Biochemist: The target is a glutathione S-transferase N-terminal domain-containing protein from Motilimonas: MTYSSKDVALYHFTACPYCRKVRDSLNEQKLNIELRDVRKHTHYHQELISKGGKATVPCLRIKEADGYRWLYESNDIIKFLKQQVK

The starting binder is a nanobody, numbered sequentially along its chain: QVQLVESGGGLVQPGGRLRLSCAASGFTFRLYYMQWYRQSPGTERELVAAIVMKGDFTDYGDSVKGRFTISRDNAKTTVYLEMNSLKPEDTATYYCSAGNNYGQYWGRGTQVTVSS

Folding the sequences together gives this model.
């Protein structure tokens, strides 16, 4: 486990079915992370596109020593959160 | 020009069944996840069921899980809600919704009334 909950943020929106899958997994894990709603806040949507490279949600932004890693796909996000975040 | 037209609502006895349909037009249906919401007077609109673009993932509200089934037919641009074992608590206006990153389209709703 190399990351804390403060190192990650989830780009999502409430109604998104895949985003709900990730949020449900976070609740089961009892892990609280920053949630960035891309429909309520257009600057988060703009960050996702310009810095992440894709407009799709969910996406996990992961703090690294030299910047950020952008992880897409709900199943990959869930696996990362369970295995590498505490 | 976007249209979501619900049908199949009505009055049914407790324990009964209904099948709702939502015919969609005016947008690229296969690129949107589809949802059913419901609302009773004096309550907030609540999620009933959701189905993703390819139809290989579905989700349900806790109160309807095991009783309701969402499906979609991308060729017919239609989403369905099969409602079994209906209860008076299921009485509501049911709304079809199509969504993506940018927003949601909404239908006008169809009334479902479960009463003896």
């Amino acid at each position: 486990m190399t990351y804390s909950s403060k190192d990650v943020a989830l780009y999502h929106f409430t109604a998104c079915p895949y985003c709900r899958k990730v949020r449900d997994s976070l609740n089961e894990q009892k892990l609280n992370i920053e949630l960035r709603d891309v429909r309520k806040h257009t600057h988060y949507h703009q960050e996702l596109i310009s810095k992440g490279g894709k407009a799709t949600v969910p996406c996990l932004r992961i703090k690294e020593a030299d910047g950020y890693r952008w992880l897409y796909e709900s199943n990959d996000i869930i696996k990362f959160l369970k295995q590498q975040v505490k | 020009q976007v249209q979501l037209v619900e049908s199949g609502g009505g009055l049914v006895q407790p324990g009964g069944r209904l099948r709702l349909s939502c015919a969609a037009s005016g947008f690229t249906f296969r690129l949107y996840y589809m949802q059913w919401y419901r609302q009773s007077p004096g309550t907030e609109r609540e999620l009933v069921a959701a189905i993703v673009m390819k139809g290989d993932f579905t989700d349900y509200g806790d109160s309807v899980k095991g009783r309701f089934t969402i499906s979609r037919d991308n060729a017919k641009t239609t989403v369905y809600l099969e409602m079994n074992s209906l209860k008076p608590e299921d009485t509501a206006t049911y709304y079809c919704s199509a969504g993506n990153n940018y927003g949601q389209y909404w239908g006008r709703g169809t009334q479902v009334t479960v009463s003896s």

Structural biologist: Every structure and outcome here comes from computation rather than measurement.

Biochemist: For the first trial, tell me if methionine in place of the binder's Gln104 compromises binding.

Structural biologist: Yes, predicted binding is severely compromised. Gln104, in CDR3, hydrogen-bonds to the target's Arg39, and methionine has no amide to accept that bond. The loss may be responsible, though the variant yields no reliable complex to inspect. The starting sequence remains our working design.

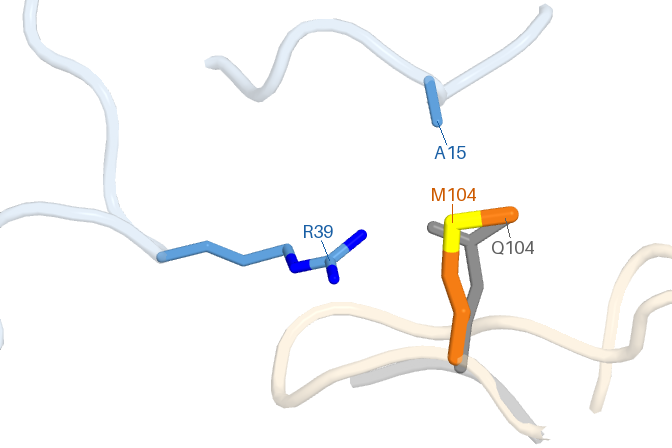
Methionine in place of Gln104 near Ala15 and Arg39, with the old side chain gray, the new one orange and target residues blue. Throughout, dashed lines are the polar contacts of just the one model drawn; the discussion ignores those that don't recur across predictions.

Biochemist: How's binding affected by histidine in place of Tyr33, in CDR1?

Structural biologist: Hardly at all, in the prediction. Tyrosine lies against the target's Phe13, Ala15, Cys16 and Pro17 and hydrogen-bonds to Arg39, while histidine keeps only Pro17. New hydrogen bonds may compensate, from binder Asp56 to target Tyr18 and binder Asn101 to target His45. Tyrosine stays.

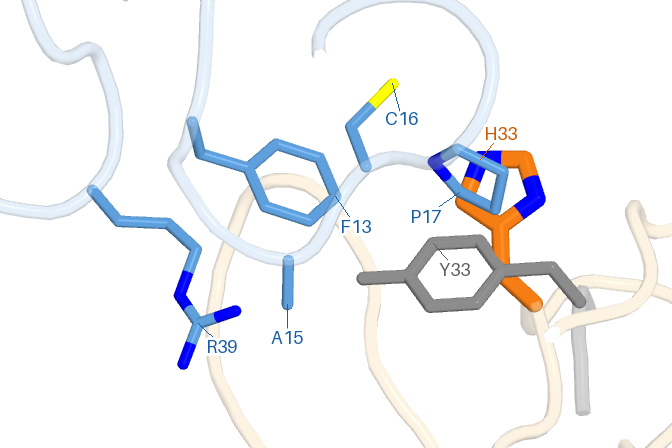
Histidine in place of Tyr33, with target Phe13, Ala15, Cys16, Pro17 and Arg39.

Biochemist: Help me understand the effect of methionine in place of Asn101 on target recognition.

Structural biologist: Predicted recognition improves. In CDR3, asparagine touches the target's Phe13 and hydrogen-bonds to the backbone of Ala55. Methionine gives up that bond but nestles against Phe13, Val38, His45 and Ala55, a largely nonpolar patch that probably suits a long, flexible, hydrophobic side chain. The backbone of binder Tyr60 also gains a hydrogen bond to target Arg20. This becomes the working design.

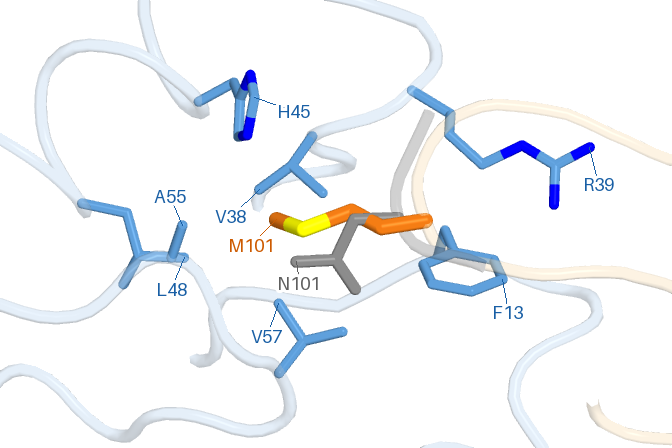
Methionine in place of Asn101, with target residues including Phe13, Val38, His45 and Ala55.

Biochemist: What happens to affinity with histidine in place of that new Met101?

Structural biologist: Predicted affinity falls. Histidine exchanges methionine's four partners for the target's Thr56 and Val57, and the binder's Tyr60 loses its bond. Binder Tyr102 gains contact with target Ala55, and the backbone of binder Gly103 bonds to target Arg39, but these apparently cannot make up for a poorer fit by the rigid, polar ring.

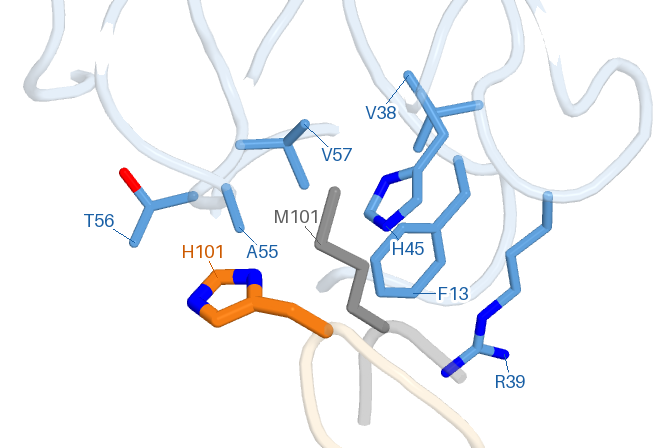
Histidine in place of Met101, with target residues including Phe13, Val38, Thr56 and Val57.

Biochemist: Does glutamine in place of Asp59, in CDR2, weaken or strengthen the association?

Structural biologist: It weakens it, in the model. Aspartate forms a salt bridge with the target's Arg20 but sits near the like-charged Asp24. Glutamine still touches Arg20 and turns that repulsion into a hydrogen bond to Asp24, yet the salt bridge is gone. I infer that the charge pair is worth more.

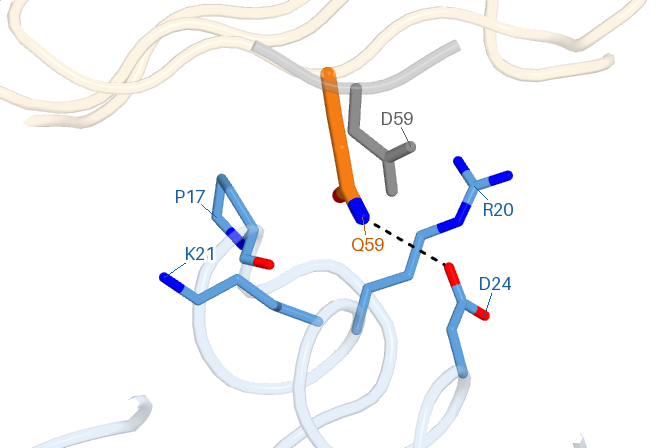
Glutamine in place of Asp59, with target Pro17, Arg20, Lys21 and Asp24.

Biochemist: Would asparagine in place of Gln35, in CDR1, disrupt binding?

Structural biologist: Yes, predicted binding is badly disrupted. Glutamine hydrogen-bonds to the backbone of the target's Ala15, whereas asparagine only grazes that residue. It offers the same amide on a chain one carbon shorter, so reach is the likely problem.

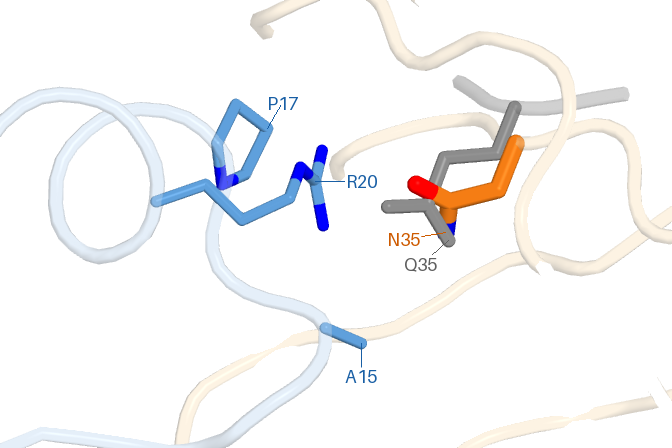
Asparagine in place of Gln35, with target Ala15, Pro17 and Arg20.

Biochemist: Tell me if proline in place of Phe57, in CDR2, compromises binding.

Structural biologist: It does, heavily, according to the prediction. Phenylalanine rests on Pro17, Tyr18 and Lys21 in a target helix. No trustworthy pose emerges with proline, which removes the broad aromatic face and could also distort the binder's loop.

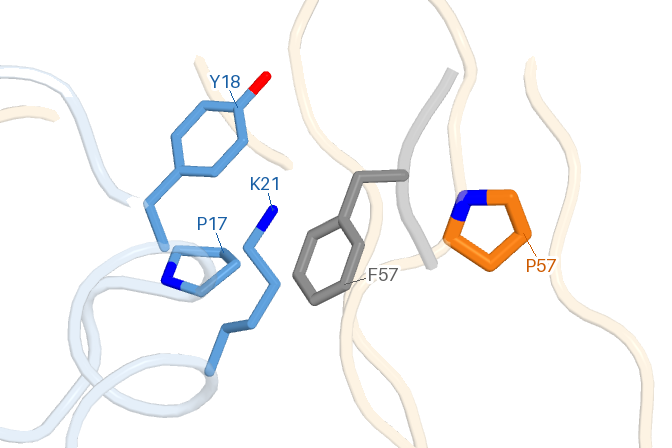
Proline in place of Phe57, overlaid on the earlier design's pose, with target Pro17, Tyr18 and Lys21.

Biochemist: How's binding affected by glutamine in place of Phe57?

Structural biologist: Very negatively, the model suggests, and again it cannot place the binder with confidence. Glutamine imposes none of proline's backbone restrictions, which points toward losing the ring itself as the trouble. A polar amide is probably a poor cover for the target's Pro17 and Tyr18.

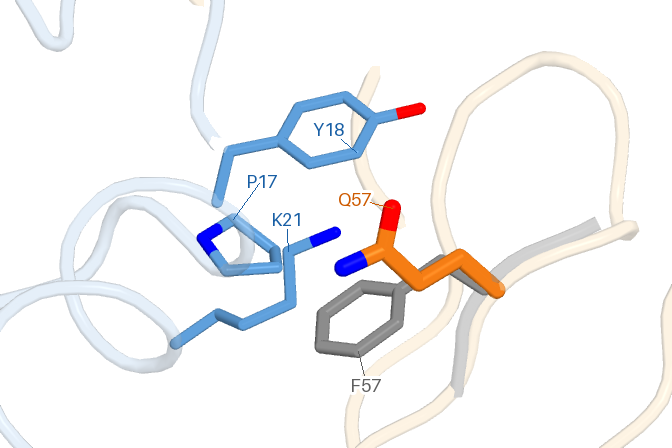
Glutamine in place of Phe57, overlaid on the earlier design's pose, with target Pro17, Tyr18 and Lys21.

Biochemist: What does phenylalanine in place of Val52, also in CDR2, do to recognition?

Structural biologist: Predicted recognition suffers greatly. Valine sits against the target's Pro17 and Tyr18, sharing them with the binder's Phe57. A second bulky, rigid ring may not fit there, although without a dependable pose I can't point to a clash.

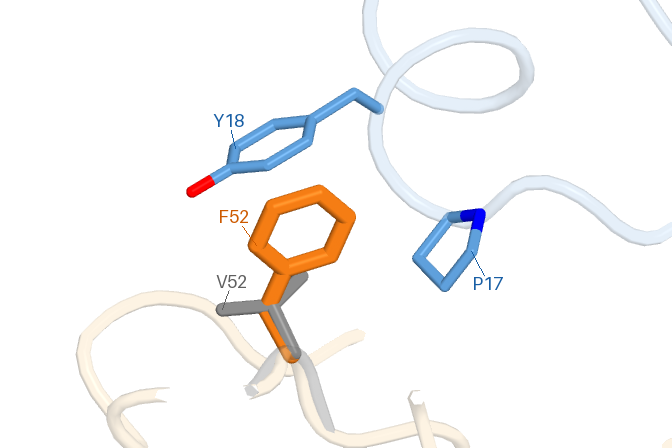
Phenylalanine in place of Val52, overlaid on the earlier design's pose, with target Pro17 and Tyr18.

Biochemist: What happens to affinity with methionine in place of Val52?

Structural biologist: Predicted affinity holds steady. Methionine keeps both target contacts, Pro17 and Tyr18, though the binder's Asp59 no longer packs against target Arg20. A larger nonpolar side chain seems acceptable here if it can bend. With nothing gained, the working design keeps valine.

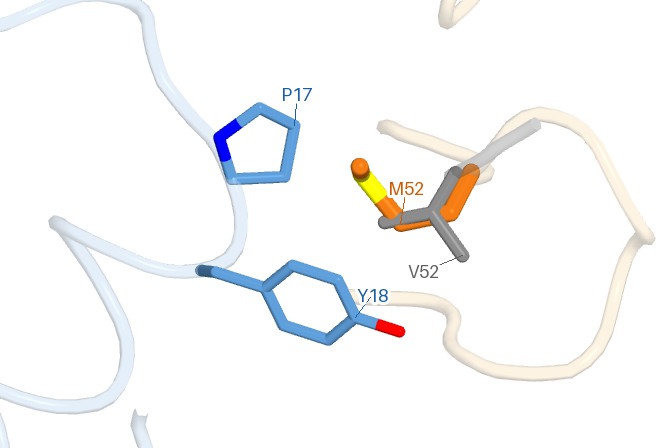
Methionine in place of Val52, with target Pro17 and Tyr18.

Biochemist: Does aspartate in place of Val52 weaken or strengthen the association?

Structural biologist: It weakens it sharply in the prediction, leaving no credible pose. Aspartate is close to valine in size, so charge is the likelier cause. Setting a carboxylate against the rings of the target's Pro17 and Tyr18 would strip away its water without supplying a countercharge.

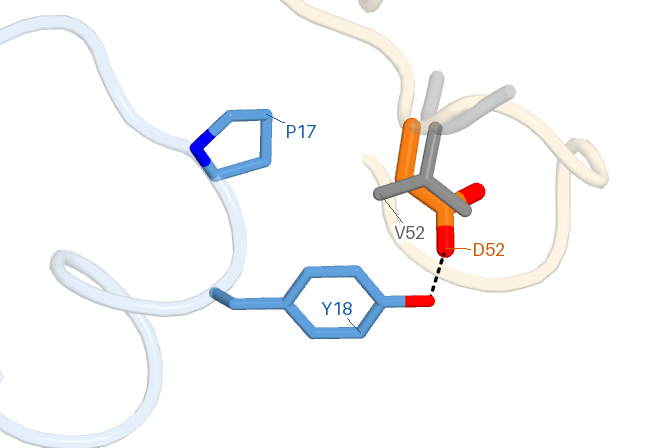
Aspartate in place of Val52, with target Pro17 and Tyr18.

Biochemist: Would lysine in place of Met101 disrupt binding?

Structural biologist: Yes, modelled binding is severely disrupted. Of the target's Phe13, Val38, His45 and Ala55, lysine retains only Ala55. It is long and flexible like methionine, but its charged tip probably resists burial in this patch.

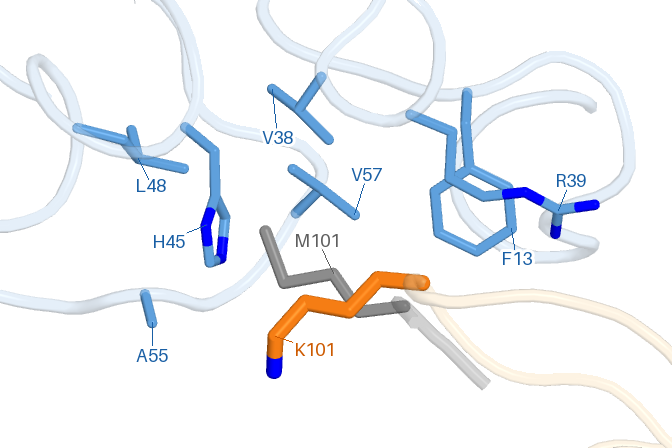
Lysine in place of Met101, with target residues including Phe13, Val38, His45 and Ala55.

Biochemist: Tell me if methionine in place of Gln35 compromises binding.

Structural biologist: Yes, binding is expected to weaken, though less than with asparagine. Methionine has roughly glutamine's length but cannot donate a hydrogen bond to the backbone of the target's Ala15, which it merely brushes. Reach alone appears insufficient.

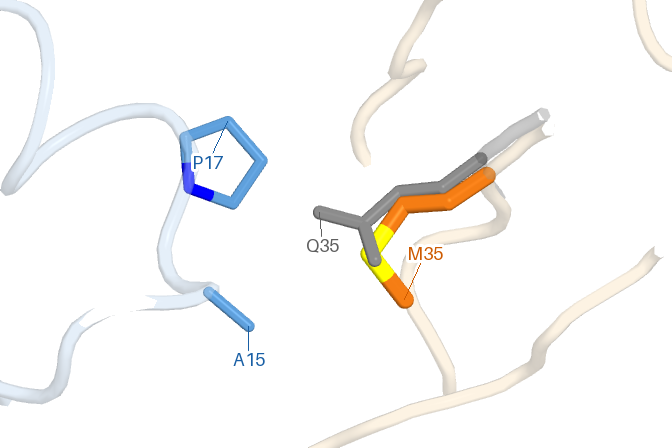
Methionine in place of Gln35, with target Ala15 and Pro17.

Biochemist: How's binding affected by isoleucine in place of Phe57?

Structural biologist: Predicted binding drops steeply, and no convincing complex emerges. Isoleucine is hydrophobic, but it branches close to the backbone and lacks a flat face. Covering the target's Pro17, Tyr18 and Lys21 seems to depend on shape as well as nonpolar character.

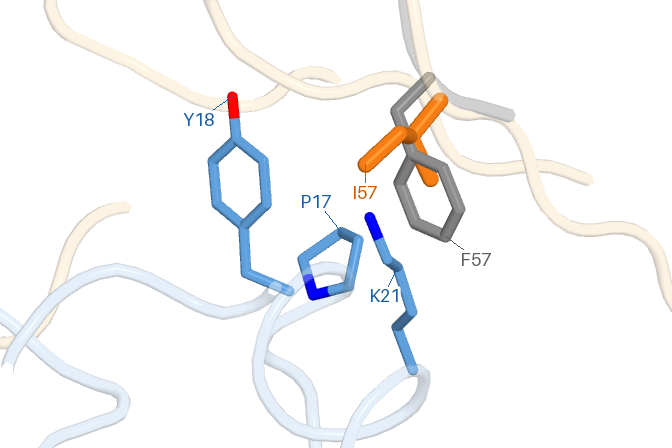
Isoleucine in place of Phe57, with target Pro17, Tyr18 and Lys21.

Biochemist: What's the effect on recognition of tyrosine in place of Gly103, in CDR3?

Structural biologist: Recognition looks essentially the same in the model. Glycine makes only glancing contact with the target's Arg39, and so does tyrosine. The ring seems to find room but no useful partner, so glycine stays.

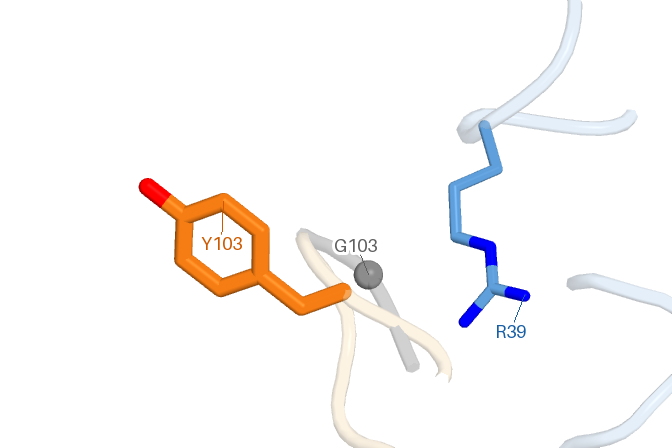
Tyrosine in place of Gly103, with target Arg39.

Biochemist: What happens to affinity with leucine in place of Phe57?

Structural biologist: Predicted affinity falls, though less than with isoleucine. Leucine holds on to the target's Tyr18 and Lys21 but loses Pro17. Elsewhere, binder Tyr33 gains a hydrogen bond to target Arg39, while binder Tyr60 loses its bond to target Arg20. Branching farther from the backbone may let leucine mimic part of the ring.

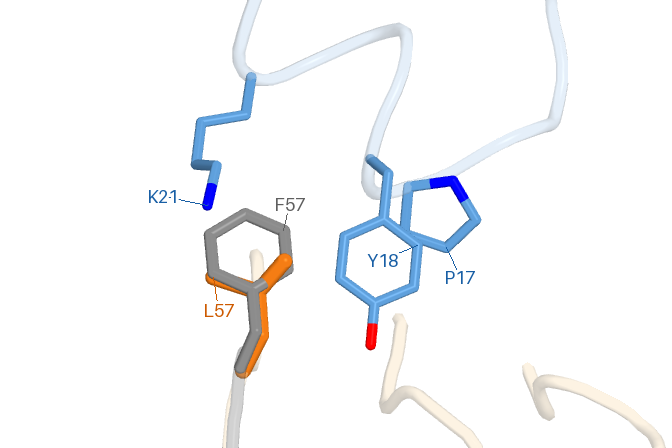
Leucine in place of Phe57, with target Pro17, Tyr18 and Lys21.

Biochemist: Does phenylalanine in place of Tyr33 weaken or strengthen the association?

Structural biologist: It strengthens it greatly, by prediction. In the working design, tyrosine contacts the target's Phe13, Cys16 and Pro17, without the hydrogen bond to Arg39 it had at the start. Phenylalanine keeps those three and adds Ala15. Binder Gln104 also gains packing against target Arg39, while binder Asp59 loses packing against target Arg20. Shedding the hydroxyl plausibly lets the ring settle into this nonpolar spot. The working design now carries Phe33 alongside Met101.

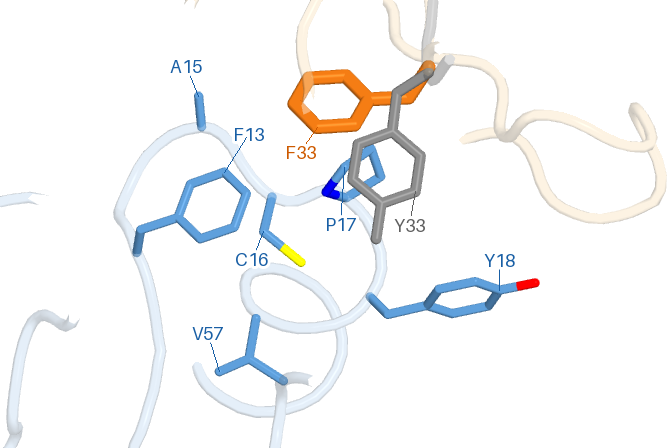
Phenylalanine in place of Tyr33, with target residues including Phe13, Ala15, Cys16 and Pro17.

Biochemist: Would leucine in place of Gln35 disrupt binding?

Structural biologist: Yes, predicted binding is weaker. Leucine scarcely meets the target's Ala15, and although binder Asp59 regains its packing against target Arg20, that isn't enough. Like asparagine and methionine, leucine loses the hydrogen bond to Ala15's backbone, the likely common cause.

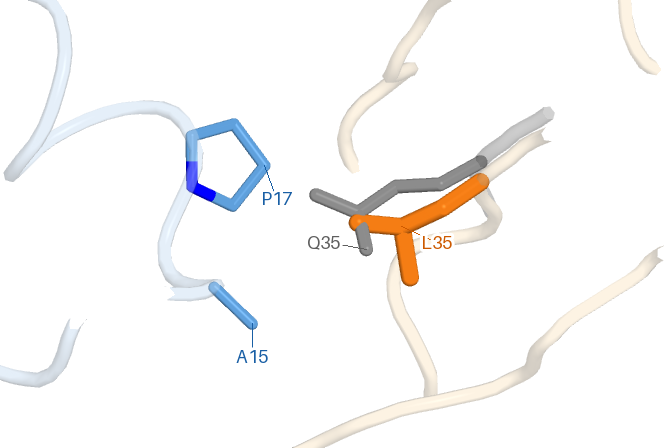
Leucine in place of Gln35, with target Ala15 and Pro17.

Biochemist: Tell me if serine in place of Phe57 compromises binding.

Structural biologist: Yes, drastically, in the prediction. Serine hydrogen-bonds to the target's Lys21 but gives up the ring's packing against Pro17, Tyr18 and Lys21, and binder Val52 loses contact with target Pro17 too. One exposed hydrogen bond seems a poor trade for that much nonpolar contact.

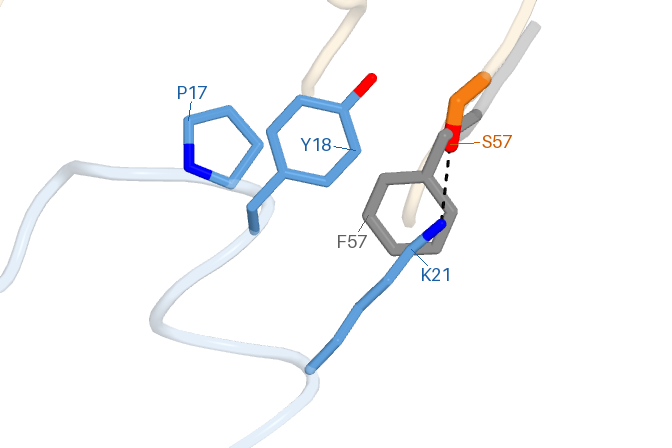
Serine in place of Phe57, with target Pro17, Tyr18 and Lys21.

Biochemist: Which design comes out best overall?

Structural biologist: The one with two mutations, methionine in place of Asn101 and phenylalanine in place of Tyr33. It is predicted to bind far better than the starting design, though confidence in its modelled interface is only moderate.

Its sequence is: QVQLVESGGGLVQPGGRLRLSCAASGFTFRLYFMQWYRQSPGTERELVAAIVMKGDFTDYGDSVKGRFTISRDNAKTTVYLEMNSLKPEDTATYYCSAGNMYGQYWGRGTQVTVSS

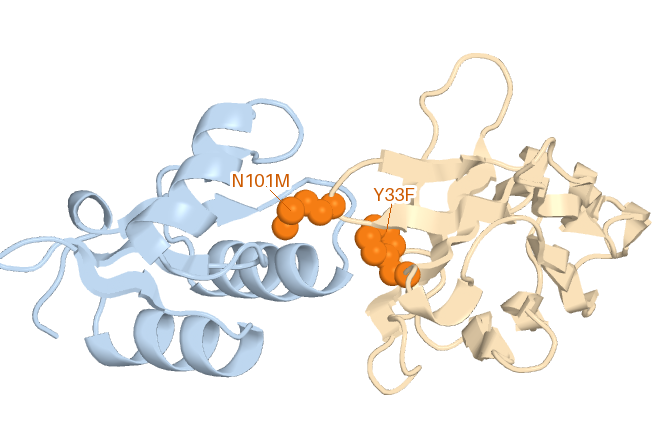
The whole final complex, with the target pale blue, the binder pale orange and the side chains that differ from the start as orange spheres.

Biochemist: So what does this target want from a binder?

Structural biologist: The predictions favor nonpolar cover around the target's Phe13 and Pro17. Binder position 33 does best with phenylalanine, spanning target Phe13, Ala15, Cys16 and Pro17. Position 57 needs its aromatic ring against target Pro17, Tyr18 and Lys21, supported by valine or methionine at 52. Position 101 favors methionine, which in the final model reaches target Phe13, Val38, His45, Ala55, Thr56 and Val57.

They also favor keeping three polar links: binder Gln35 to the target's Ala15 backbone, binder Asp59 to target Arg20, and binder Gln104 to target Arg39, though the last two each rest on one substitution.

The predictions argue against charge at binder positions 52 or 101, a bulky ring at 52, a small, polar or aliphatic replacement at 57, and shortening or removing the amide side chain at 35.